Side-chain changes in a minibinder against a Chloroflexota nucleotidyltransferase

The surface covered by the binder, on a nucleotidyltransferase from Chloroflexota, comprised a largely hydrophobic helix face, the edge of a strand, and a loop and helix bearing several arginines. The binder was a helical protein of 94 residues. All structures and effects on binding described here came from computation rather than experiment.

Target sequence: MNNPTKQALTLDDLRGLRGQILAIVARNKAEDVRVFGSVARGEATPESDVDFLVTFQPGASLYDLSGLVLDLKELLGCDVNVVSDHPGLRERFRRRIMRDAVPL

Starting binder sequence: SDSLKKKLYKIDSFAKELINIPPKKRQQIAPVLINWMKQLLEMATDDDKILEKYEKKLEKMEEEAKKIKDPKKLIEKLIEIKDYILNAISEIEQ

Modelled complex:
């Protein structure tokens, strides 16, 4: 049978795509990509989103956010959640993300 | 913080631009915007019980948005979701 079931992405899977992910991040005016959430903790299921933390460059807009999410979704074949790291993040929220976050 | 509400107001101008985007791409972008708005609500508190107060209506509005093909009606729904989340953040920050 050659119909593989959907499988959870691992951090190693994402690191194997590092060059492509970094190119997508850069062309959508973002940088400093980290992975957090269930993938970073090794707890992802096939239904899990892949959670990315990025820093958007000055001048980025919701077009850049939308492009980033859609390009990563196309590359990875699963839902993607992107959080923007910026000075307006509440400290508790940022600290929770950074507890798990690992560089790609 | 007023930063979260300021970011939500970006929806007012950006959602209107969806009318100029091809229908297939518009259908892909709308869920991204809704998820982004939900993230702003999640940033308002660490208390899951407080967030649960808003969850059911947000899920209903998100499901309704997925069914909307008319670009003007989709824009109106996105603004409705934005206003709902703005109100939720205001209530949380009181």
């Amino acid at each position: 049978m050659n119909n593989p079931t959907k499988q959870a992405l691992t951090l190693d899977d994402l690191r194997g795509l590092r060059g492509q992910i970094l190119a997508i991040v850069a062309r959508n005016k973002a940088e400093d990509v980290r992975v957090f959430g269930s993938v970073a903790r090794g707890e992802a299921t096939p239904e899990s989103d892949v959670d990315f933390l990025v820093t958007f460059q000055p001048g980025a807009s919701l077009y850049d956010l939308s492009g980033l999410v859609l390009d990563l979704k196309e590359l990875l074949g699963c839902d993607v959640n992107v959080v923007s790291d910026h000075p307006g993040l509440r400290e508790r929220f940022r600290r929770r993300i950074m507890r798990d976050a690992v560089p790609l | 913080s007023d930063s979260l509400k300021k970011k939500l107001y970006k929806i007012d101008s950006f959602a209107k631009e969806l009318i100029n985007i091809p229908p297939k791409k518009r259908q892909q972008i709308a869920p991204v915007l809704i998820n982004w708005m939900k993230q702003l609500l999640e940033m308002a508190t660490d208390d899951d019980k407080i967030l649960e107060k808003y969850e059911k209506k947000l899920e209903k509005m998100e499901e309704e948005a997925k069914k909307i093909k008319d670009p003007k009606k989709l824009i109106e729904k996105l603004i409705e979701i934005k206003d709902y989340i703005l109100n939720a953040i205001s209530e949380i920050e009181q």

At the outset, the binder's F14, Q28, I29, V32, L33 and W36 lay against the target helix running through L62 and L70. Its N35 and Q39 formed hydrogen bonds with the target's N81 and V82, while M43 and D46 met the region from L89 to F93. Each design carried one change to the binder and was compared with the parent sequence, meaning the best obtained up to that point.

The change K25→R, in the binder's second helix, was predicted to improve binding. The lysine had made no lasting contact, whereas the arginine rested on the target's L70, perhaps because its longer side chain could reach the hydrophobic helix face. This design became the parent sequence.

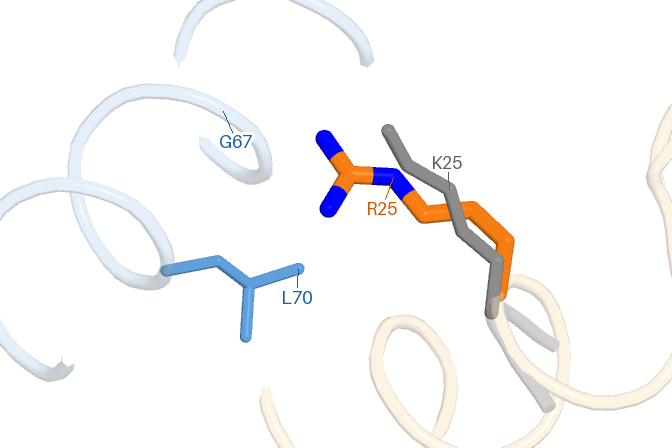
K25→R near the target's G67 and L70 (blue), with the old side chain in gray and the new one in orange. The close-ups each come from a single predicted structure, whose polar contacts are dashed; the description keeps to bonds found in a majority of the models.

With Q39→Y, further along that helix, predicted affinity was lower. Glutamine had formed hydrogen bonds to the target's N81 and the backbone of V82; tyrosine instead leaned on V83 and F93. Neither this packing nor a new salt bridge from the binder's D46 to the target's R96 appeared to make up for the lost bonds, and Q39 was kept.

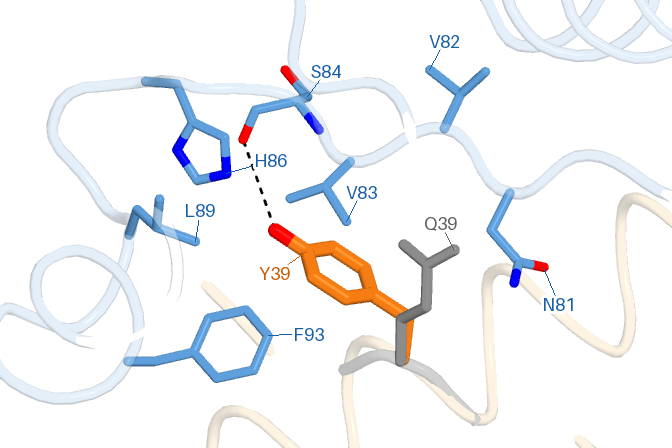
Q39→Y with the target's N81, V82, V83 and F93, among other residues.

One turn earlier, N35→L was expected to hurt binding considerably. Asparagine had been hydrogen-bonded to the target's N81, which leucine only grazed. A hydrocarbon side chain cannot replace an amide in such a bond, which probably accounted for the loss.

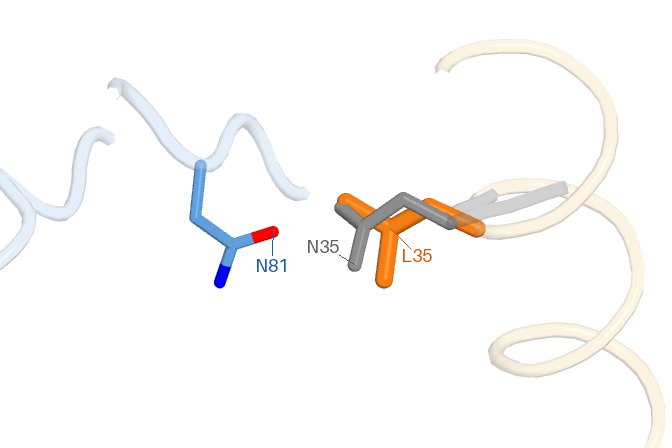
N35→L beside the target's N81.

A44→N, late in the second helix, left predicted affinity about the same. A marginal contact with the target's R90 became a hydrogen bond involving backbone, but with no evident benefit the alanine stayed.

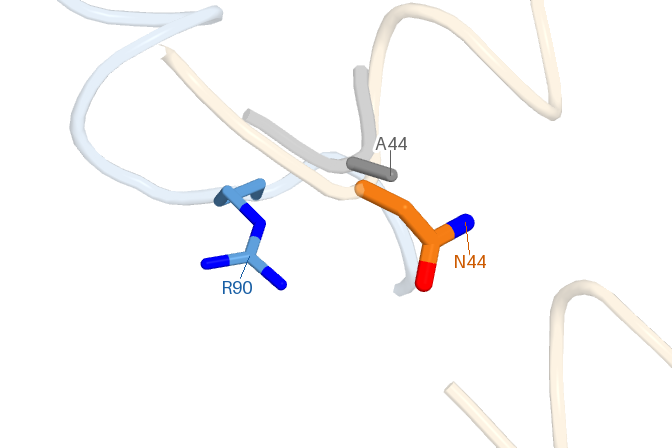
A44→N and the target's R90.

In the loop after the binder's first helix, I21→E also made little difference to predicted binding. Isoleucine had packed against the target's Y63, and glutamate formed a hydrogen bond to it. Tyrosine offers both a ring and a hydroxyl, so one interaction may have stood in for the other. The parent sequence was unchanged.

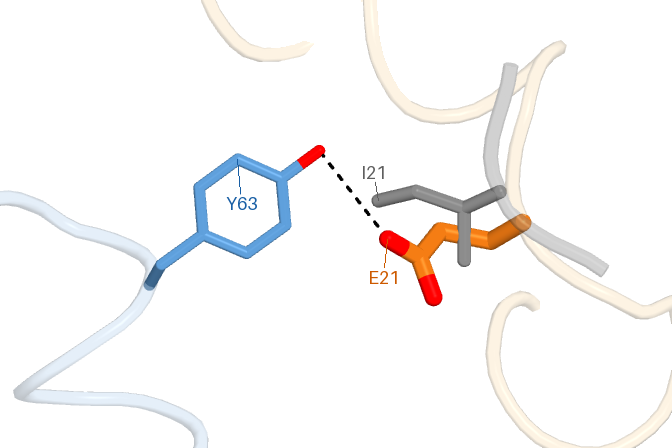
I21→E next to the target's Y63.

A design with E93→R, in the fourth helix, was about as likely to bind as its parent, by the model. The glutamate had no stable partner, and the arginine brought a positive charge near the target's R90. Any repulsion seemed minor, perhaps because both side chains could move apart. The change was not kept.

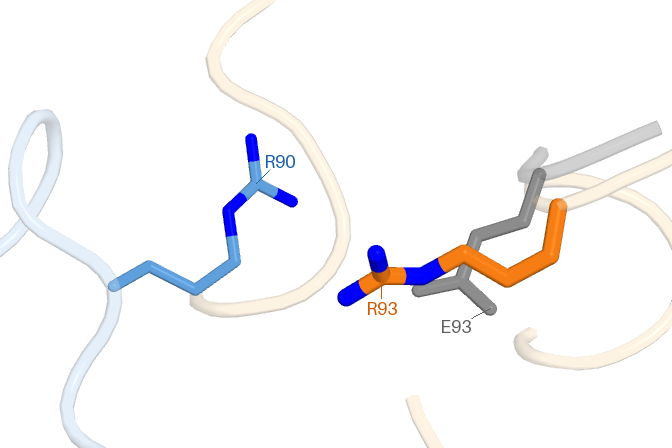
E93→R in the vicinity of the target's R90.

I11→W, in the first helix, was predicted to impair binding severely. Tryptophan packed on the target's L62, which isoleucine had scarcely reached, so the contacts alone did not explain the result. The large indole may have crowded neighbouring binder side chains, and I11 was retained.

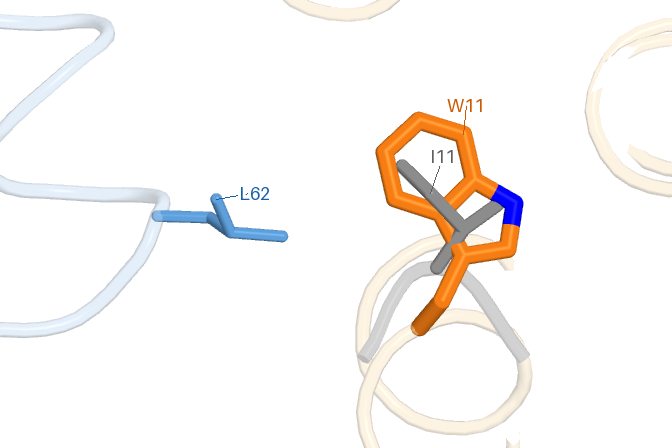
I11→W with the target's L62.

Predicted affinity fell with E42→P. Glutamate had only brushed the target's F93, and proline was similarly peripheral to R90 and F93. Since proline lacks the backbone amide hydrogen that a helix uses, the likelier cause was distortion of the second helix near Q39 and M43.

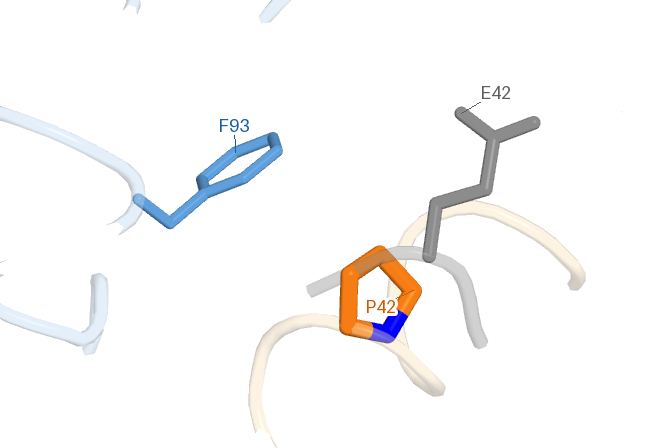
E42→P near the target's F93.

F14→Y, in the first helix, made the design far less likely to bind, by the model. Tyrosine preserved the packing on the target's L62 and Y63 and added hydrogen bonds to their backbone and to S66. These gains did not explain the decline; possibly the hydroxyl was costly to bury or too large for the space. The parent sequence kept F14.

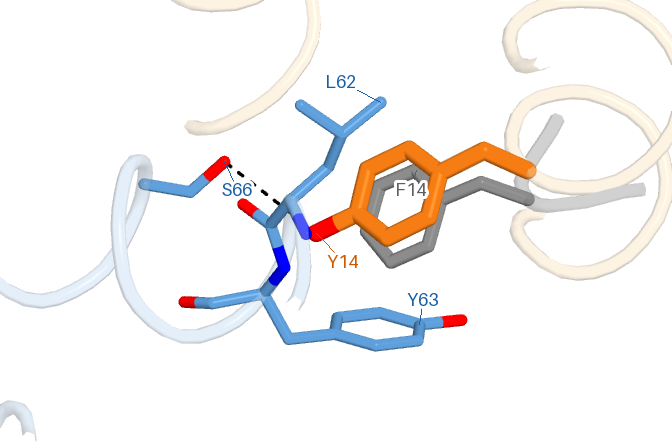
F14→Y among the target's L62, Y63 and S66.

The change L40→K, in the second helix, was expected to help binding. Neither residue made a persistent contact with the target, so the interface offered no explanation, although an indirect effect on the binder's own structure was possible. K40 joined R25 in the parent sequence.

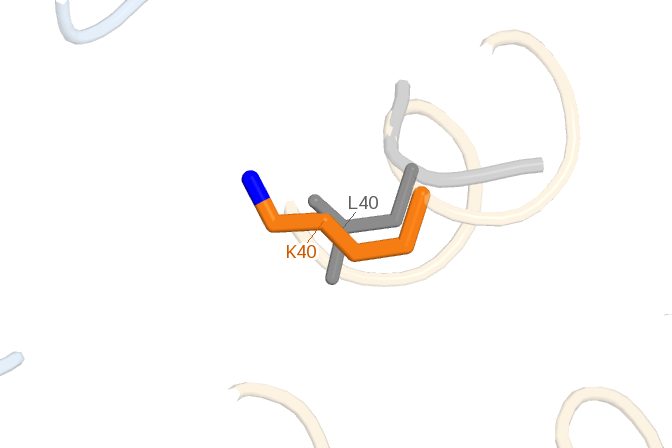
L40→K, with no target residue near enough to be drawn.

For Q28→Y, early in the same helix, predicted affinity was much lower. Tyrosine kept the contact with the target's L70 and reached K73, but its neighbours rearranged. The binder's V32 lost S66 and L70 while gaining L65, I29 gained L70, and I21 lost Y63. The ring may have shifted the binder's seating on the target helix, and the change was discarded.

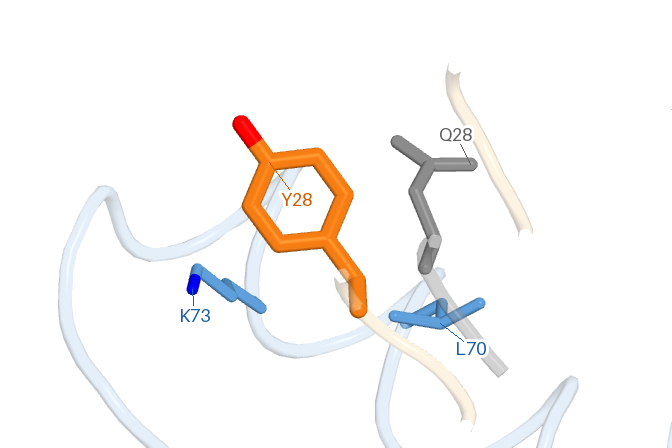
Q28→Y with the target's L70 and K73.

K10→L, in the first helix, had no appreciable effect on predicted binding and was not adopted. Both residues lay against the target's L62, suggesting that the hydrocarbon portion of lysine already supplied what leucine could offer.

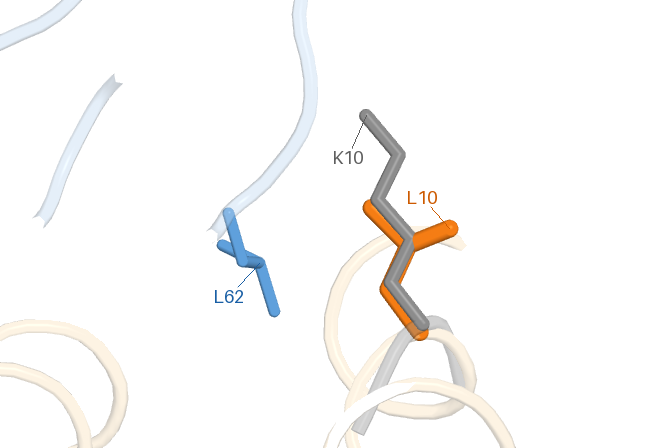
K10→L beside the target's L62.

Q39→D was predicted to impair binding greatly. The shorter, charged aspartate hardly met the target's N81, V82 and V83, and both of glutamine's hydrogen bonds disappeared. Also lost were the binder's N35 bond to N81, its I21 contact with Y63 and its D46 salt bridge to R92. Together with the tyrosine result, this suggested that position 39 needed the reach and hydrogen bonding of glutamine, which stayed.

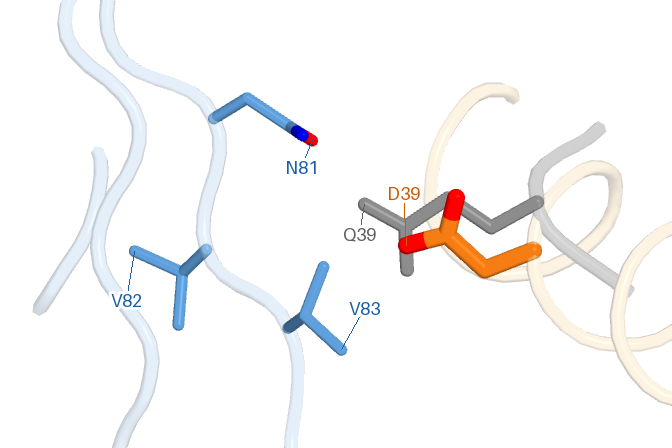
Q39→D facing the target's N81, V82 and V83.

With F14→V, predicted affinity was essentially unchanged. Valine still packed on the target's L62 and Y63 and gained a backbone hydrogen bond with Y63. The binder's E17 and L18 came to rest on Y63 as I21 left it, and D46 lost its packing on the target's R92. Position 14 thus seemed to tolerate a smaller nonpolar residue better than an added hydroxyl. The parent sequence remained as it was.

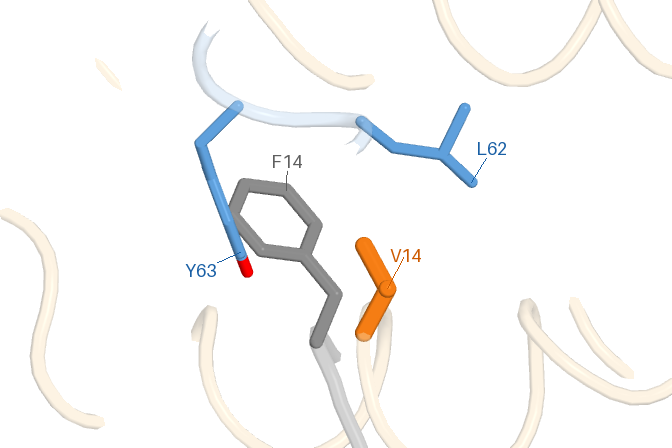
F14→V against the target's L62 and Y63.

K7→E, early in the first helix, made binding more likely, by the model. Both side chains packed on the target's H86, but the binder's S3 now touched G88 and formed a hydrogen bond to its backbone, while D46 lost its packing on R92. A negative charge may have suited this arginine-rich region, letting the start of the helix settle against the target loop. E7 was carried forward.

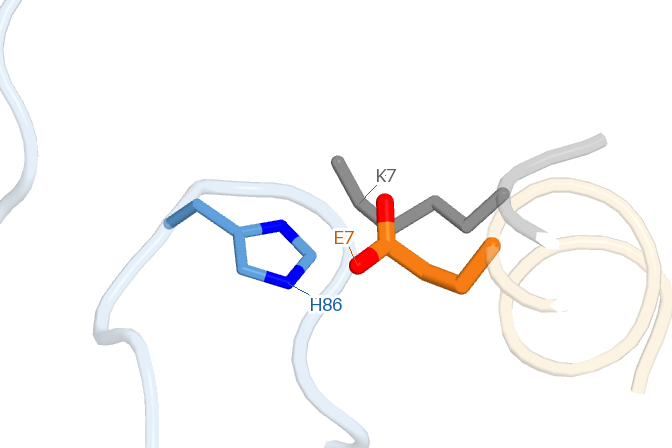
K7→E next to the target's H86.

E93→L was expected neither to help nor to hurt. In the parent sequence as it now stood, E93 formed a salt bridge with the target's R90, which leucine barely reached. As with arginine at this position, charge seemed to matter little, and the glutamate was left in place.

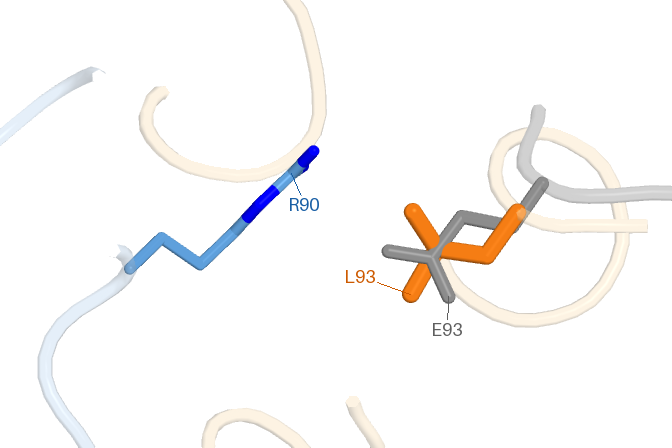
E93→L and the target's R90.

Predicted affinity stayed level with K10→E, which was not kept. Glutamate packed on the target's L62 as lysine had, and the binder's E7 gained a hydrogen bond to the target's H86. Positive, nonpolar and negative side chains had therefore performed alike at position 10.

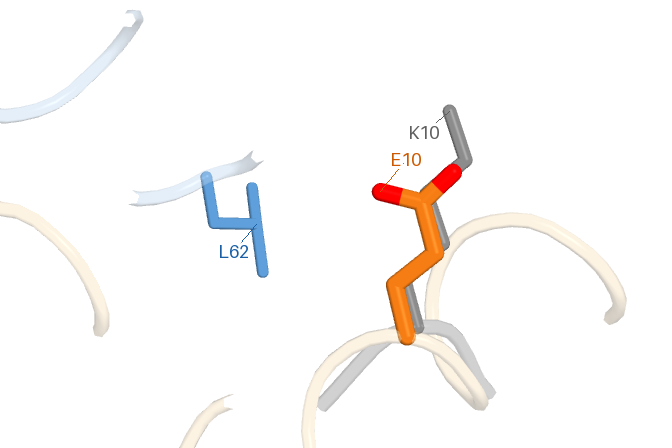
K10→E alongside the target's L62.

The best design overall combined K7→E, K25→R and L40→K. Its predicted binding was much better than that of the starting sequence, and its interface was modelled with confidence.

Final binder sequence: SDSLKKELYKIDSFAKELINIPPKRRQQIAPVLINWMKQKLEMATDDDKILEKYEKKLEKMEEEAKKIKDPKKLIEKLIEIKDYILNAISEIEQ

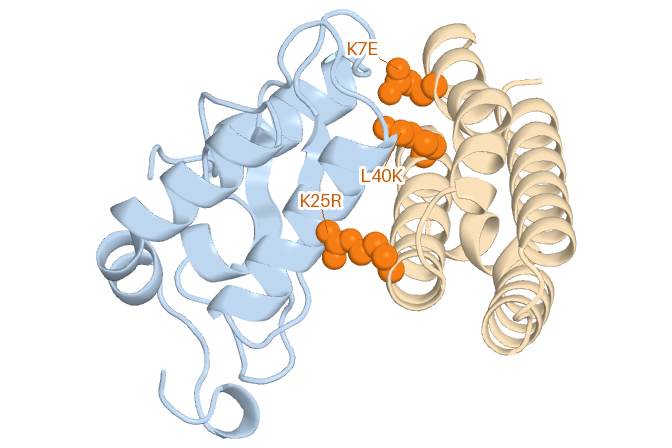
The final complex, with the target in pale blue, the binder in pale orange and the side chains that differ from the start as orange spheres.

Taken together, the predictions favored a binder that covered the target helix from L62 to L70 with nonpolar side chains at positions 14, 29, 32, 33 and 36, flanked by Q28, and placed M43 on the target's L89 and F93. At the strand edge they favored the amides N35 and Q39, although only the bond from Q39 to the V82 backbone was evident in the final model. They preferred glutamate to lysine at position 7, near the target's H86, while the binder's D46 paired with R92 and R96. R25 and K40 were also favored, though neither showed a steady contact in the final complex.

Binder positions 10, 21, 44 and 93 tolerated the changes tried. The predictions argued against tryptophan at 11, tyrosine at 14 or 28, proline at 42, and loss of either amide at the strand edge. On this surface, additional contacts were not by themselves a reliable sign of higher predicted affinity.